Engineer: The target is GTP-dependent dephospho-CoA kinase from Pyrobaculum arsenaticum. The site spans helices, loops and a short stretch of strand, mixing charged and hydrophobic residues.

The target sequence is: MTCYKLSRRRDLFAFPYPLTVWRDPPRSVEVVRDFVESYDIRHIYTVGDVVTRNFLEYGLAPTSVAVDEKTRRGIKVEGLGLYKRVIRVNNPPGYITEEAWAAVEEAVEGGVLIKVDGEEDMLSLAFIKLAPPRSVVAYGHYLGALVAIPVDWYRDSILRLFNYLEQCQQKA

Our starting binder, an antibody Fv, is: VH: EVQLLESGGDLVQPGGSLRLSCAASGFTFSFYAMSWVRQAPGKGLEWVSAIRGSGGKTSYADSVKGRFTISRDNSQNTLYLQMNSLRVEDTAVYICAKDAFYGQGYFDYWGQGTLVTVSS VL: DIQMTQSPSSLSASVGDRVTITCRASQGIRRNLAWFQQKPGKAPKSLIYAASKLEDKVPTQFSGSGSGTDFTLTISSLQPEDFATYYCQQREDYPYTFGGGTKVEIK

Modelled complex:
């Protein structure tokens, strides 16, 4: 997959796409659990340290995770030992690099912890593009909500955001 | 370090009932879906039933649906299979299997099994 | 139900031989296929997931390939400990059905 960078219409990337849950954990995680059970979701991917911590803490373990480990003071994501494979990638803010794409291609099959040097938030788009049917991709909204994208319903709509990305060249 | 230990297999008559248990250790039980798989003597493997980590979603093979009930007690790290209206064709070694988080059928650890014999 | 047809049902081979076992699904299962090894009197052991991914601690003579309906387990150089029955399993949908098994006998 080609490198992309965020270029314009940053407001559309911050839009609280469905499902957006404006509740604190554990209630935010419980809403996603109810959806996962009701619709026979088989894969959960979390992007971001806080969402990953909350899902693990409240018993909705993600299939694979992406974190940057730049946790706020005193916050550590526990339970990451569940993931048998660790992949480290460089991903500057606002980018989806070629190595990030490759890591997500591996991670959608499960059991992967992606450790991002840089920022992991754009990896949510990579997961939404590559996730199998019956998947949810979850990440944090900057205003504090939990966003959980069921790809069977919203993949095509969310992938329109690629129209506002520019291709970039990553020197090998 | 992952251990799965089945118990409760016995000789029962057709129409009888039996409850199997599987004691789990070495992993965070509540995170993982669990399955029962059976193997009739000299035959291949047959998936029987699955339950998600929360206990909220269960699935059954058609051959046992309505007769078997899978359940779990996450506080005791124990998986159960309640078997009712047993038939001769239910005779098998019943094996507890650890699945992936959402029941994707990734059976990475298996118990040794417990023998259930159904005969008159 | 998705039926899994596994062949051959048995084979004999010498240590060091290349062994190939095939598995065919009655409908497309993408890459949702696993391979298991079972020795007599023992529980099955997971070898391969996602058609081609080796489980931890699985020796590198094992490899898997395929997608869709046709899948292959290959043992590149058969070892004495590889005498066993091998099963494929589809993971696309319930019921998670298994192939009939392939018994590998070492001469």
């Amino acid at each position: 997959m080609t490198c992309y960078k965020l270029s314009r219409r940053r407001d559309l990337f911050a839009f609280p796409y469905p499902l957006t849950v404006w509740r604190d954990p554990p209630r935010s995680v419980e809403v996603v659990r109810d959806f996962v059970e009701s619709y026979d979701i088989r894969h959960i991917y979390t992007v971001g340290d806080v969402v990953t911590r909350n899902f693990l803490e409240y018993g909705l373990a993600p299939t694979s995770v992406a974190v940057d480990e730049k946790t706020r003071r005193g916050i550590k994501v526990e339970g990451l030992g569940l993931y048998k494979r660790v992949i480290r990638v460089n991903n500057p803010p606002g980018y989806i690099t070629e190595e990030a794409w490759a890591a997500v291609e591996e991670a959608v099959e499960g059991g992967v912890l992606i450790k991002v040097d840089g920022e992991e938030d754009m990896l949510s788009l990579a997961f939404i593009k590559l996730a199998p049917p019956r998947s949810v991709v979850a990440y944090g909204h900057y205003l504090g909500a939990l966003v959980a994208i069921p790809v069977d319903w919203y993949r095509d709509s969310i992938l329109r955001l690629f129209n506002y990305l520019e291709q970039c060249q990553q020197k090998a | 370090e992952v251990q799965l230990l089945e118990s409760g297999g016995d000789l029962v008559q057709p129409g009888g009932s039996l409850r199997l248990s599987c004691a789990a250790s070495g992993f965070t039980f509540s995170f993982y879906a669990m399955s029962w798989v059976r193997q009739a003597p000299g035959k291949g493997l047959e998936w029987v039933s699955a339950i998600r980590g929360s206990g909220g979603k269960t699935s059954y093979a058609d051959s046992v649906k309505g007769r078997f009930t899978i359940s779990r007690d996450n506080s005791q790290n124990t998986l159960y299979l309640q078997m009712n209206s047993l038939r001769v064709e239910d005779t098998a070694v019943y094996i507890c299997a650890k699945d992936a988080f959402y029941g994707q059928g990734y059976f990475d650890y298996w118990g040794q099994g417990t023998l259930v014999t159904v005969s008159s | 139900d998705i039926q899994m047809t596994q062949s051959p049902s048995s084979l004999s081979a010498s240590v060091g031989d290349r062994v190939t076992i095939t598995c065919r699904a009655s409908q497309g299962i993408r890459r949702n296929l696993a391979w298991f090894q079972q020795k007599p009197g023992k529980a099955p052991k997971s070898l391969i997931y996602a058609a081609s991914k080796l489980e931890d601690k699985v020796p590198t003579q094992f490899s898997g390939s395929g997608s869709g309906t046709d899948f292959t387990l290959t043992i590149s150089s058969l070892q004495p400990e590889d005498f066993a029955t091998y099963y494929c399993q589809q993971r696309e949908d319930y019921p998670y059905t298994f192939g009939g098994g392939t018994k590998v006998e070492i001469k």

Analyst: All structures and binding outcomes here are computational estimates, and none has been measured. Numbering is sequential along each chain, and "heavy" or "light" marks a binder residue.

Engineer: The first trial pairs heavy Y32M with light Y96L. Heavy Tyr32 rests against target Leu82, and light Tyr96 hydrogen-bonds to target Arg42. Should this variant bind worse than the start?

Analyst: Probably, by the prediction, so the start remains the working design. No reliable bound arrangement emerges, leaving the cause unclear.

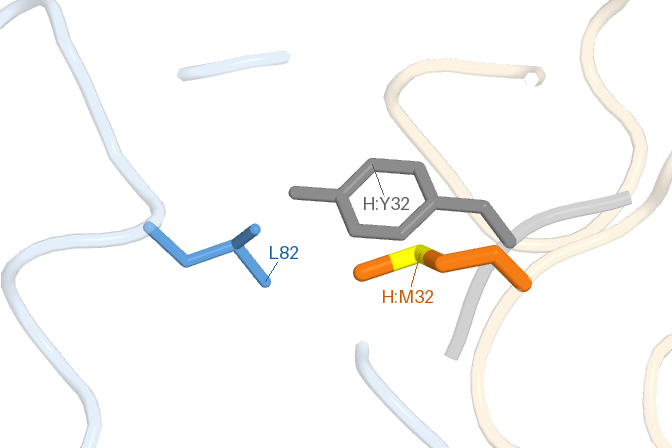
Heavy Y32M is shown near target Leu82, with the old side chain gray, the new one orange and the target blue. Throughout, dashed lines are the polar contacts of just the one model drawn; the description keeps to bonds found in a majority of the models.

Engineer: Heavy Arg52 forms a salt bridge with target Asp40 and hydrogen-bonds to the target's Ile41 backbone, but sits near the like charge of target Arg42. True or false: heavy R52N with light Y96L would cost binding.

Analyst: True, binding is predicted to weaken, and the new contacts are uncertain. Both trials put leucine at light 96, which may suggest a need for a ring there, but neither isolates that swap.

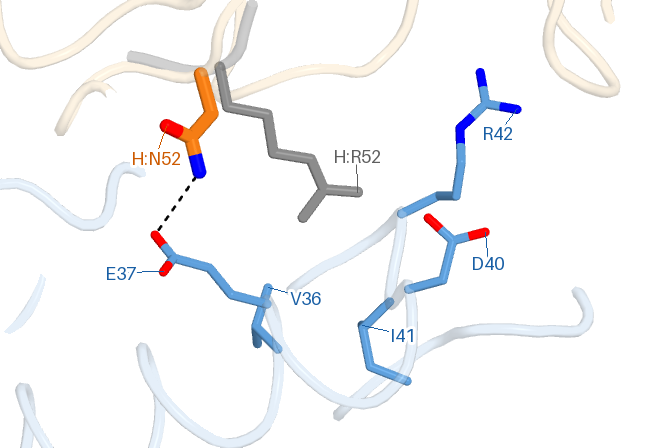
Heavy R52N is shown with target Val36, Glu37, Asp40, Ile41 and Arg42.

Engineer: Is heavy A100W with light Y96F favourable or unfavourable? Heavy Ala100 has no consistent target contact, and light Tyr96 has its hydrogen bond to target Arg42.

Analyst: Favourable in the prediction, so both swaps enter the working design. Heavy Trp100 lies against target Gly111, while light Phe96 only grazes target Arg42. Heavy Gln104 gains packing against that arginine, though light Arg31 loses its salt bridge to target Glu109. Glycine leaves backbone exposed for a broad ring to cover, a plausible benefit, but neither swap can take sole credit.

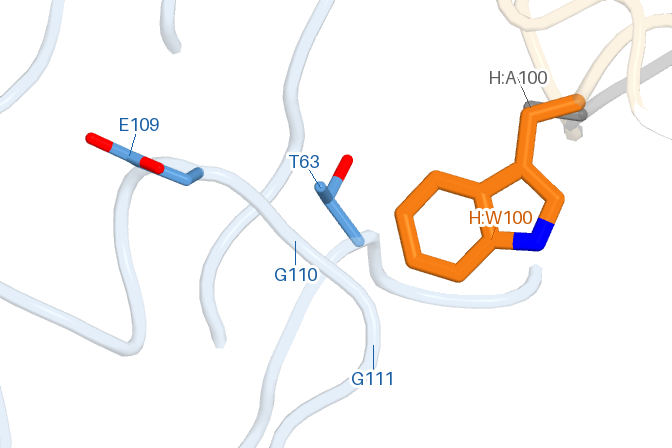
Heavy A100W is shown with target Thr63, Glu109, Gly110 and Gly111.

Engineer: Take heavy W100A with light D93G. The tryptophan covers target Gly111, and the aspartate pairs with target Arg42. Should this bind worse than the working design?

Analyst: Yes, it is predicted to bind far worse, with no dependable placement on the target. Losing both a packing surface and a charge pair could explain that.

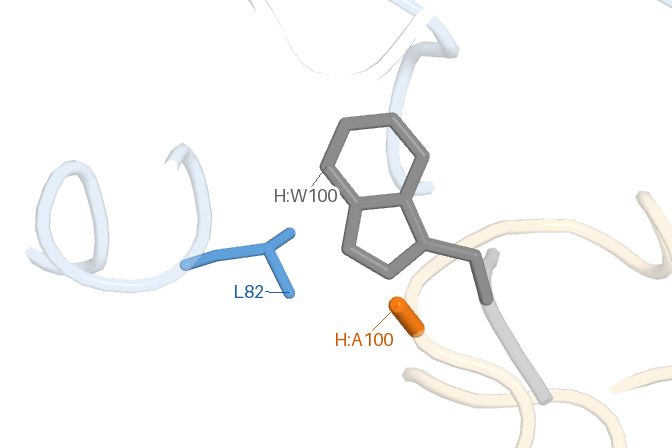
Heavy W100A is shown near target Leu82, with the old binder laid onto the new pose.

Engineer: Heavy Phe101 now sits against target Ala61 and Pro62. True or false: heavy F101S together with heavy W100A would cost binding.

Analyst: True, and the predicted loss is large. The complex is too uncertain to read contacts from, but removing adjacent aromatic rings presumably leaves much less surface to bury.

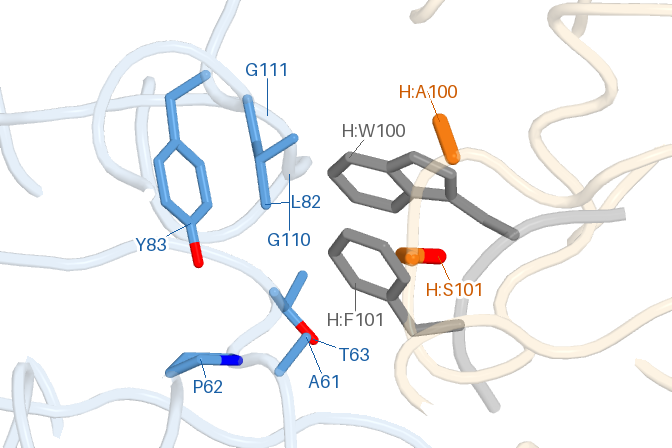
Heavy F101S and W100A are shown with target residues including Ala61, Pro62 and Gly111.

Engineer: Is heavy F101A with heavy W100A, replacing those same two packing rings, favourable or unfavourable?

Analyst: Strongly unfavourable, as computed, and again without a trustworthy pose. Since alanine fares like serine, missing bulk seems a likelier cause than added polarity. All three large losses share heavy W100A, but it never appears alone. Both rings stay.

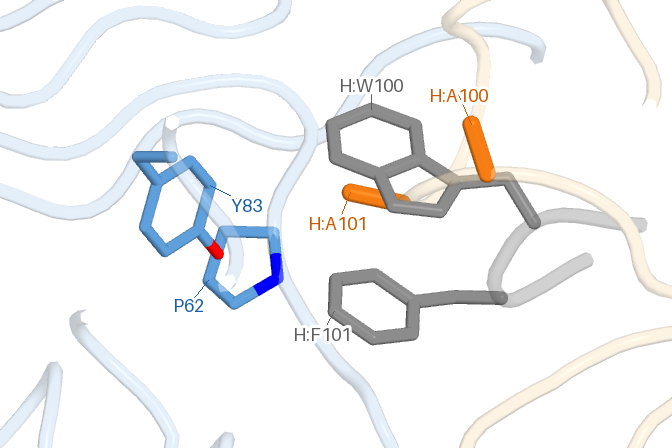
Heavy F101A and W100A are shown with target Pro62 and Tyr83, with the old binder laid onto the new pose.

Engineer: Light Glu92 only brushes target Arg42. Should light E92Q bind worse than the working design?

Analyst: Yes, it is expected to. Light Gln92 makes a backbone hydrogen bond to target Arg42, and heavy Asp108 gains a salt bridge to target Lys84. However, packing is lost between heavy Gln104 and target Arg42, and between light Arg30 and target Pro133. A negative charge may help near the arginine even without close contact.

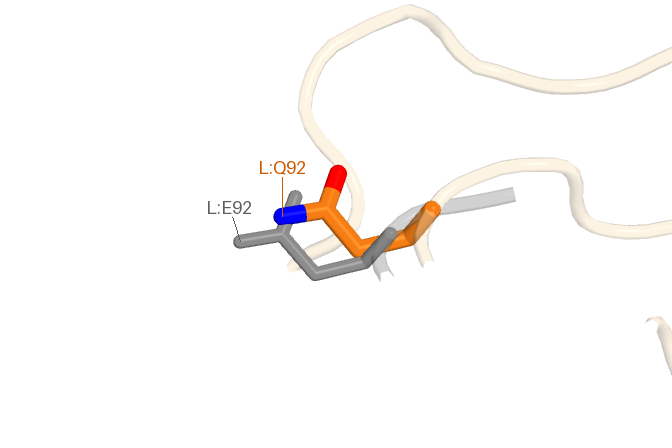
Light E92Q is shown, with no target residue close enough to draw.

Engineer: Light Arg91, in CDR-L3, holds no lasting contact with the target. True or false: light R91F would cost binding.

Analyst: False; predicted binding improves greatly, and the swap joins the working design. Light Phe91 hydrogen-bonds through its backbone to target Arg42. Heavy Phe31, Lys57 and Phe101 gain packing against target Leu56, Glu37 and Gly111, respectively, while heavy Phe101 and Tyr102 give up some other contacts. A backbone bond needs no ring, so the benefit may come from removing a positive charge near target Arg42 and letting the loops settle differently.

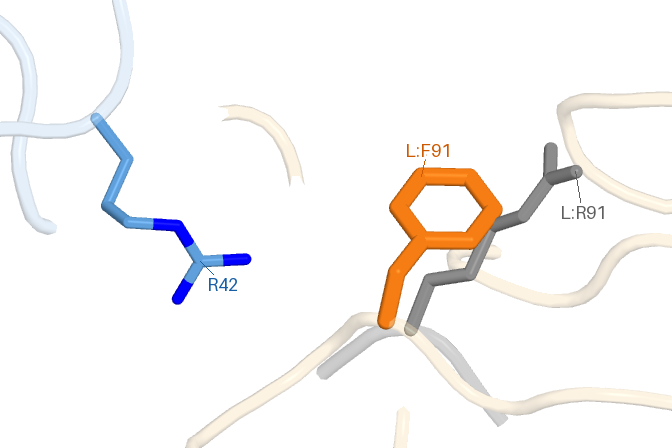
Light R91F is shown with target Arg42.

Engineer: Heavy Gly56 just reaches target Glu37. Is heavy G56K favourable or unfavourable?

Analyst: Neither; it looks neutral in the prediction, so glycine stays. The lysine also only skims target Glu37, forming no salt bridge with it. Target Asp40 trades its salt bridge with heavy Arg52 for one with heavy Lys57, perhaps an even exchange.

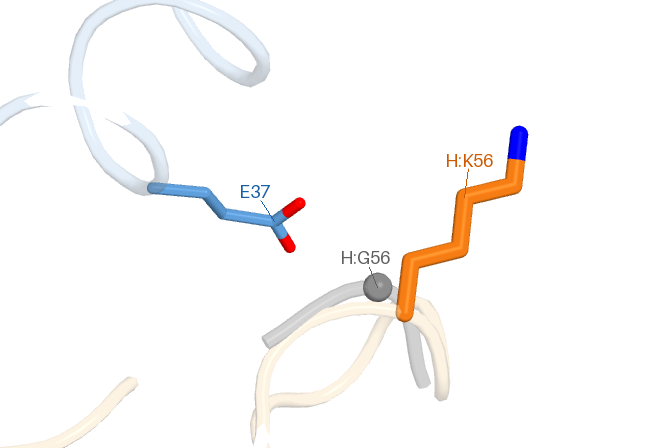
Heavy G56K is shown with target Glu37.

Engineer: Heavy Ser59 has no stable partner on the target. Should heavy S59W bind worse than the working design?

Analyst: No, it is predicted to bind about the same, and is not kept. The tryptophan makes only glancing contact with target Asp40, so its bulk seems to add little. Polar contacts appear elsewhere, while heavy Lys57 and Tyr102 lose packing against target Glu37.

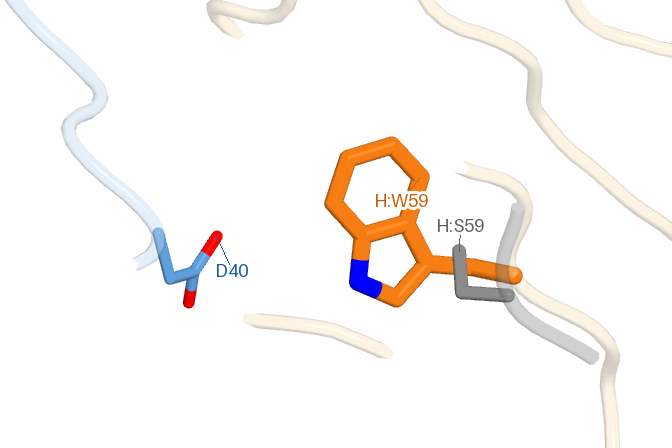
Heavy S59W is shown with target Asp40.

Engineer: True or false: heavy S59A, trimming that same unengaged serine, would cost binding.

Analyst: False; modelled binding is retained, and the working design is unchanged. Alanine finds no regular target contact either, suggesting that the serine hydroxyl contributes little.

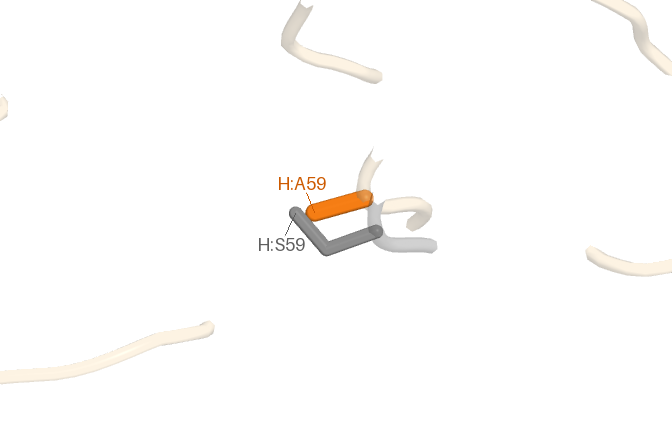
Heavy S59A is shown, with no target residue near enough to draw.

Engineer: Is heavy S59Y, again replacing that serine, favourable or unfavourable?

Analyst: Favourable, by the prediction, and it is carried forward. Heavy Tyr59 both presses against target Asp40 and hydrogen-bonds to it, and light Tyr94 gains packing against target Arg42. Tyrosine seems to place a hydroxyl where serine cannot reach, something neither alanine nor tryptophan offers. Target Asp40 also switches its salt bridge to heavy Lys57, but that happens with the neutral heavy G56K and S59A too, so it is unlikely to explain the gain.

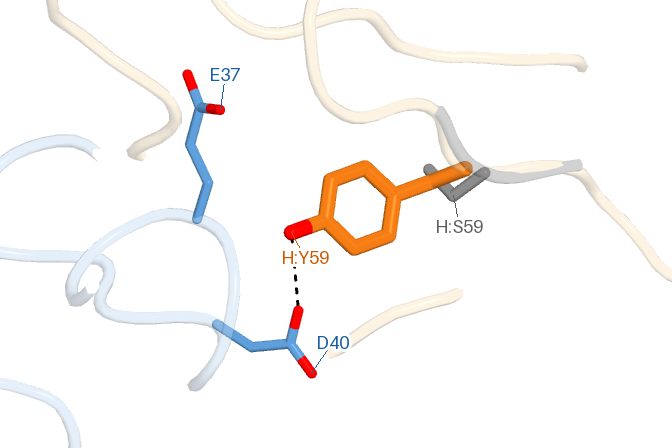
Heavy S59Y is shown with target Glu37 and Asp40.

Engineer: Light Arg30, in CDR-L1, lies against target Pro133. Should light R30Y bind worse than the working design?

Analyst: Yes, predicted binding is weaker, so arginine stays. Tyrosine still rests on the proline, so the local contact doesn't explain it. Despite new hydrogen bonds elsewhere, heavy Gly103 and Gln104 lose backbone bonds to target Arg42, and heavy Phe101 loses its packing against target Leu82. The swap may shift how the whole binder sits.

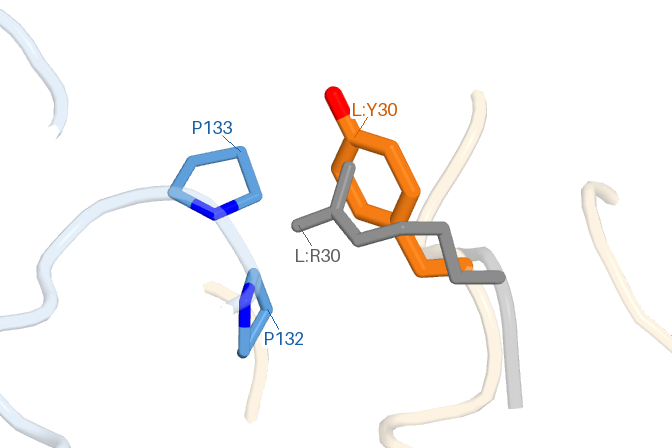
Light R30Y is shown with target Pro132 and Pro133.

Engineer: Heavy Arg52 now leans on target Glu37 and bonds to the target's Ile41 backbone, while light Asp93 only grazes target Arg42 and Arg134. True or false: heavy R52A with light D93Q would cost binding.

Analyst: True, computed binding falls, and neither swap is kept. Heavy Ala52 still meets target Glu37 but cannot make the bond to target Ile41, and heavy Lys57 loses its hold on that glutamate. Light Gln93 keeps the faint contacts without the negative charge. Either swap could be responsible.

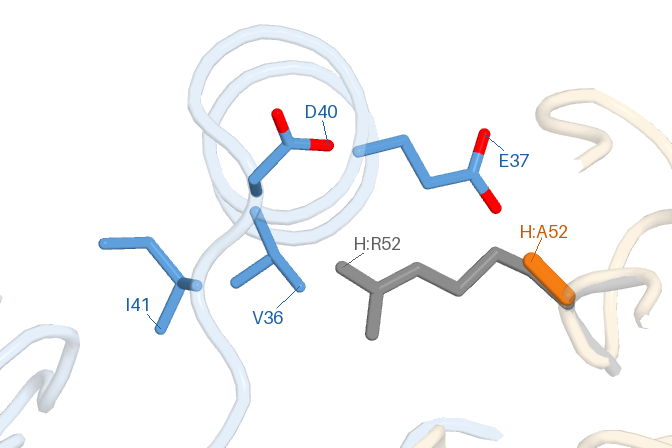
Heavy R52A is shown with target Val36, Glu37, Asp40 and Ile41.

Engineer: Which design ranks best overall?

Analyst: The one carrying heavy S59Y and A100W with light R91F and Y96F. It is predicted to bind far better than the start, with a confidently modelled interface.

Its sequence is: VH: EVQLLESGGDLVQPGGSLRLSCAASGFTFSFYAMSWVRQAPGKGLEWVSAIRGSGGKTYYADSVKGRFTISRDNSQNTLYLQMNSLRVEDTAVYICAKDWFYGQGYFDYWGQGTLVTVSS VL: DIQMTQSPSSLSASVGDRVTITCRASQGIRRNLAWFQQKPGKAPKSLIYAASKLEDKVPTQFSGSGSGTDFTLTISSLQPEDFATYYCQQFEDYPFTFGGGTKVEIK

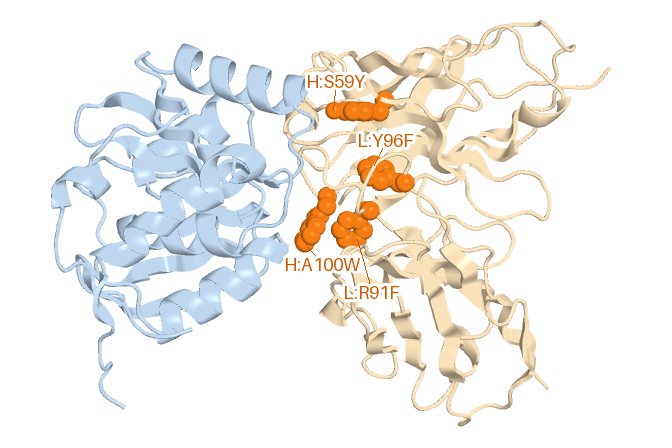
The whole final complex is shown with the target pale blue, the binder pale orange and side chains that differ from the start as orange spheres.

Engineer: What does this target want from a binder?

Analyst: The predictions favour an aromatic heavy CDR3, with Trp100 over target Gly110 and Gly111, Phe101 against target Pro62, Leu82 and Tyr83, and Tyr102 against target Val36 and Leu60. Target Arg42 is a hub, held by backbone bonds from heavy 103 and 104 and light 91 and 92, and by rings at light 94 and 96. Near it, they prefer phenylalanine to arginine at light 91, and glutamate to glutamine at light 92.

For the target's acidic patches, they favour hydrogen-bond donors and positive charges with enough reach: heavy Arg52, Lys57 and Tyr59 around target Glu37 and Asp40, and light Arg31 and Lys53 at target Glu109. They argue against shrinking heavy 100 and 101 together, and against tyrosine at light 30. Leucine at light 96 and replacements for heavy Arg52 or light Asp93 also look risky, though that evidence comes only from paired swaps.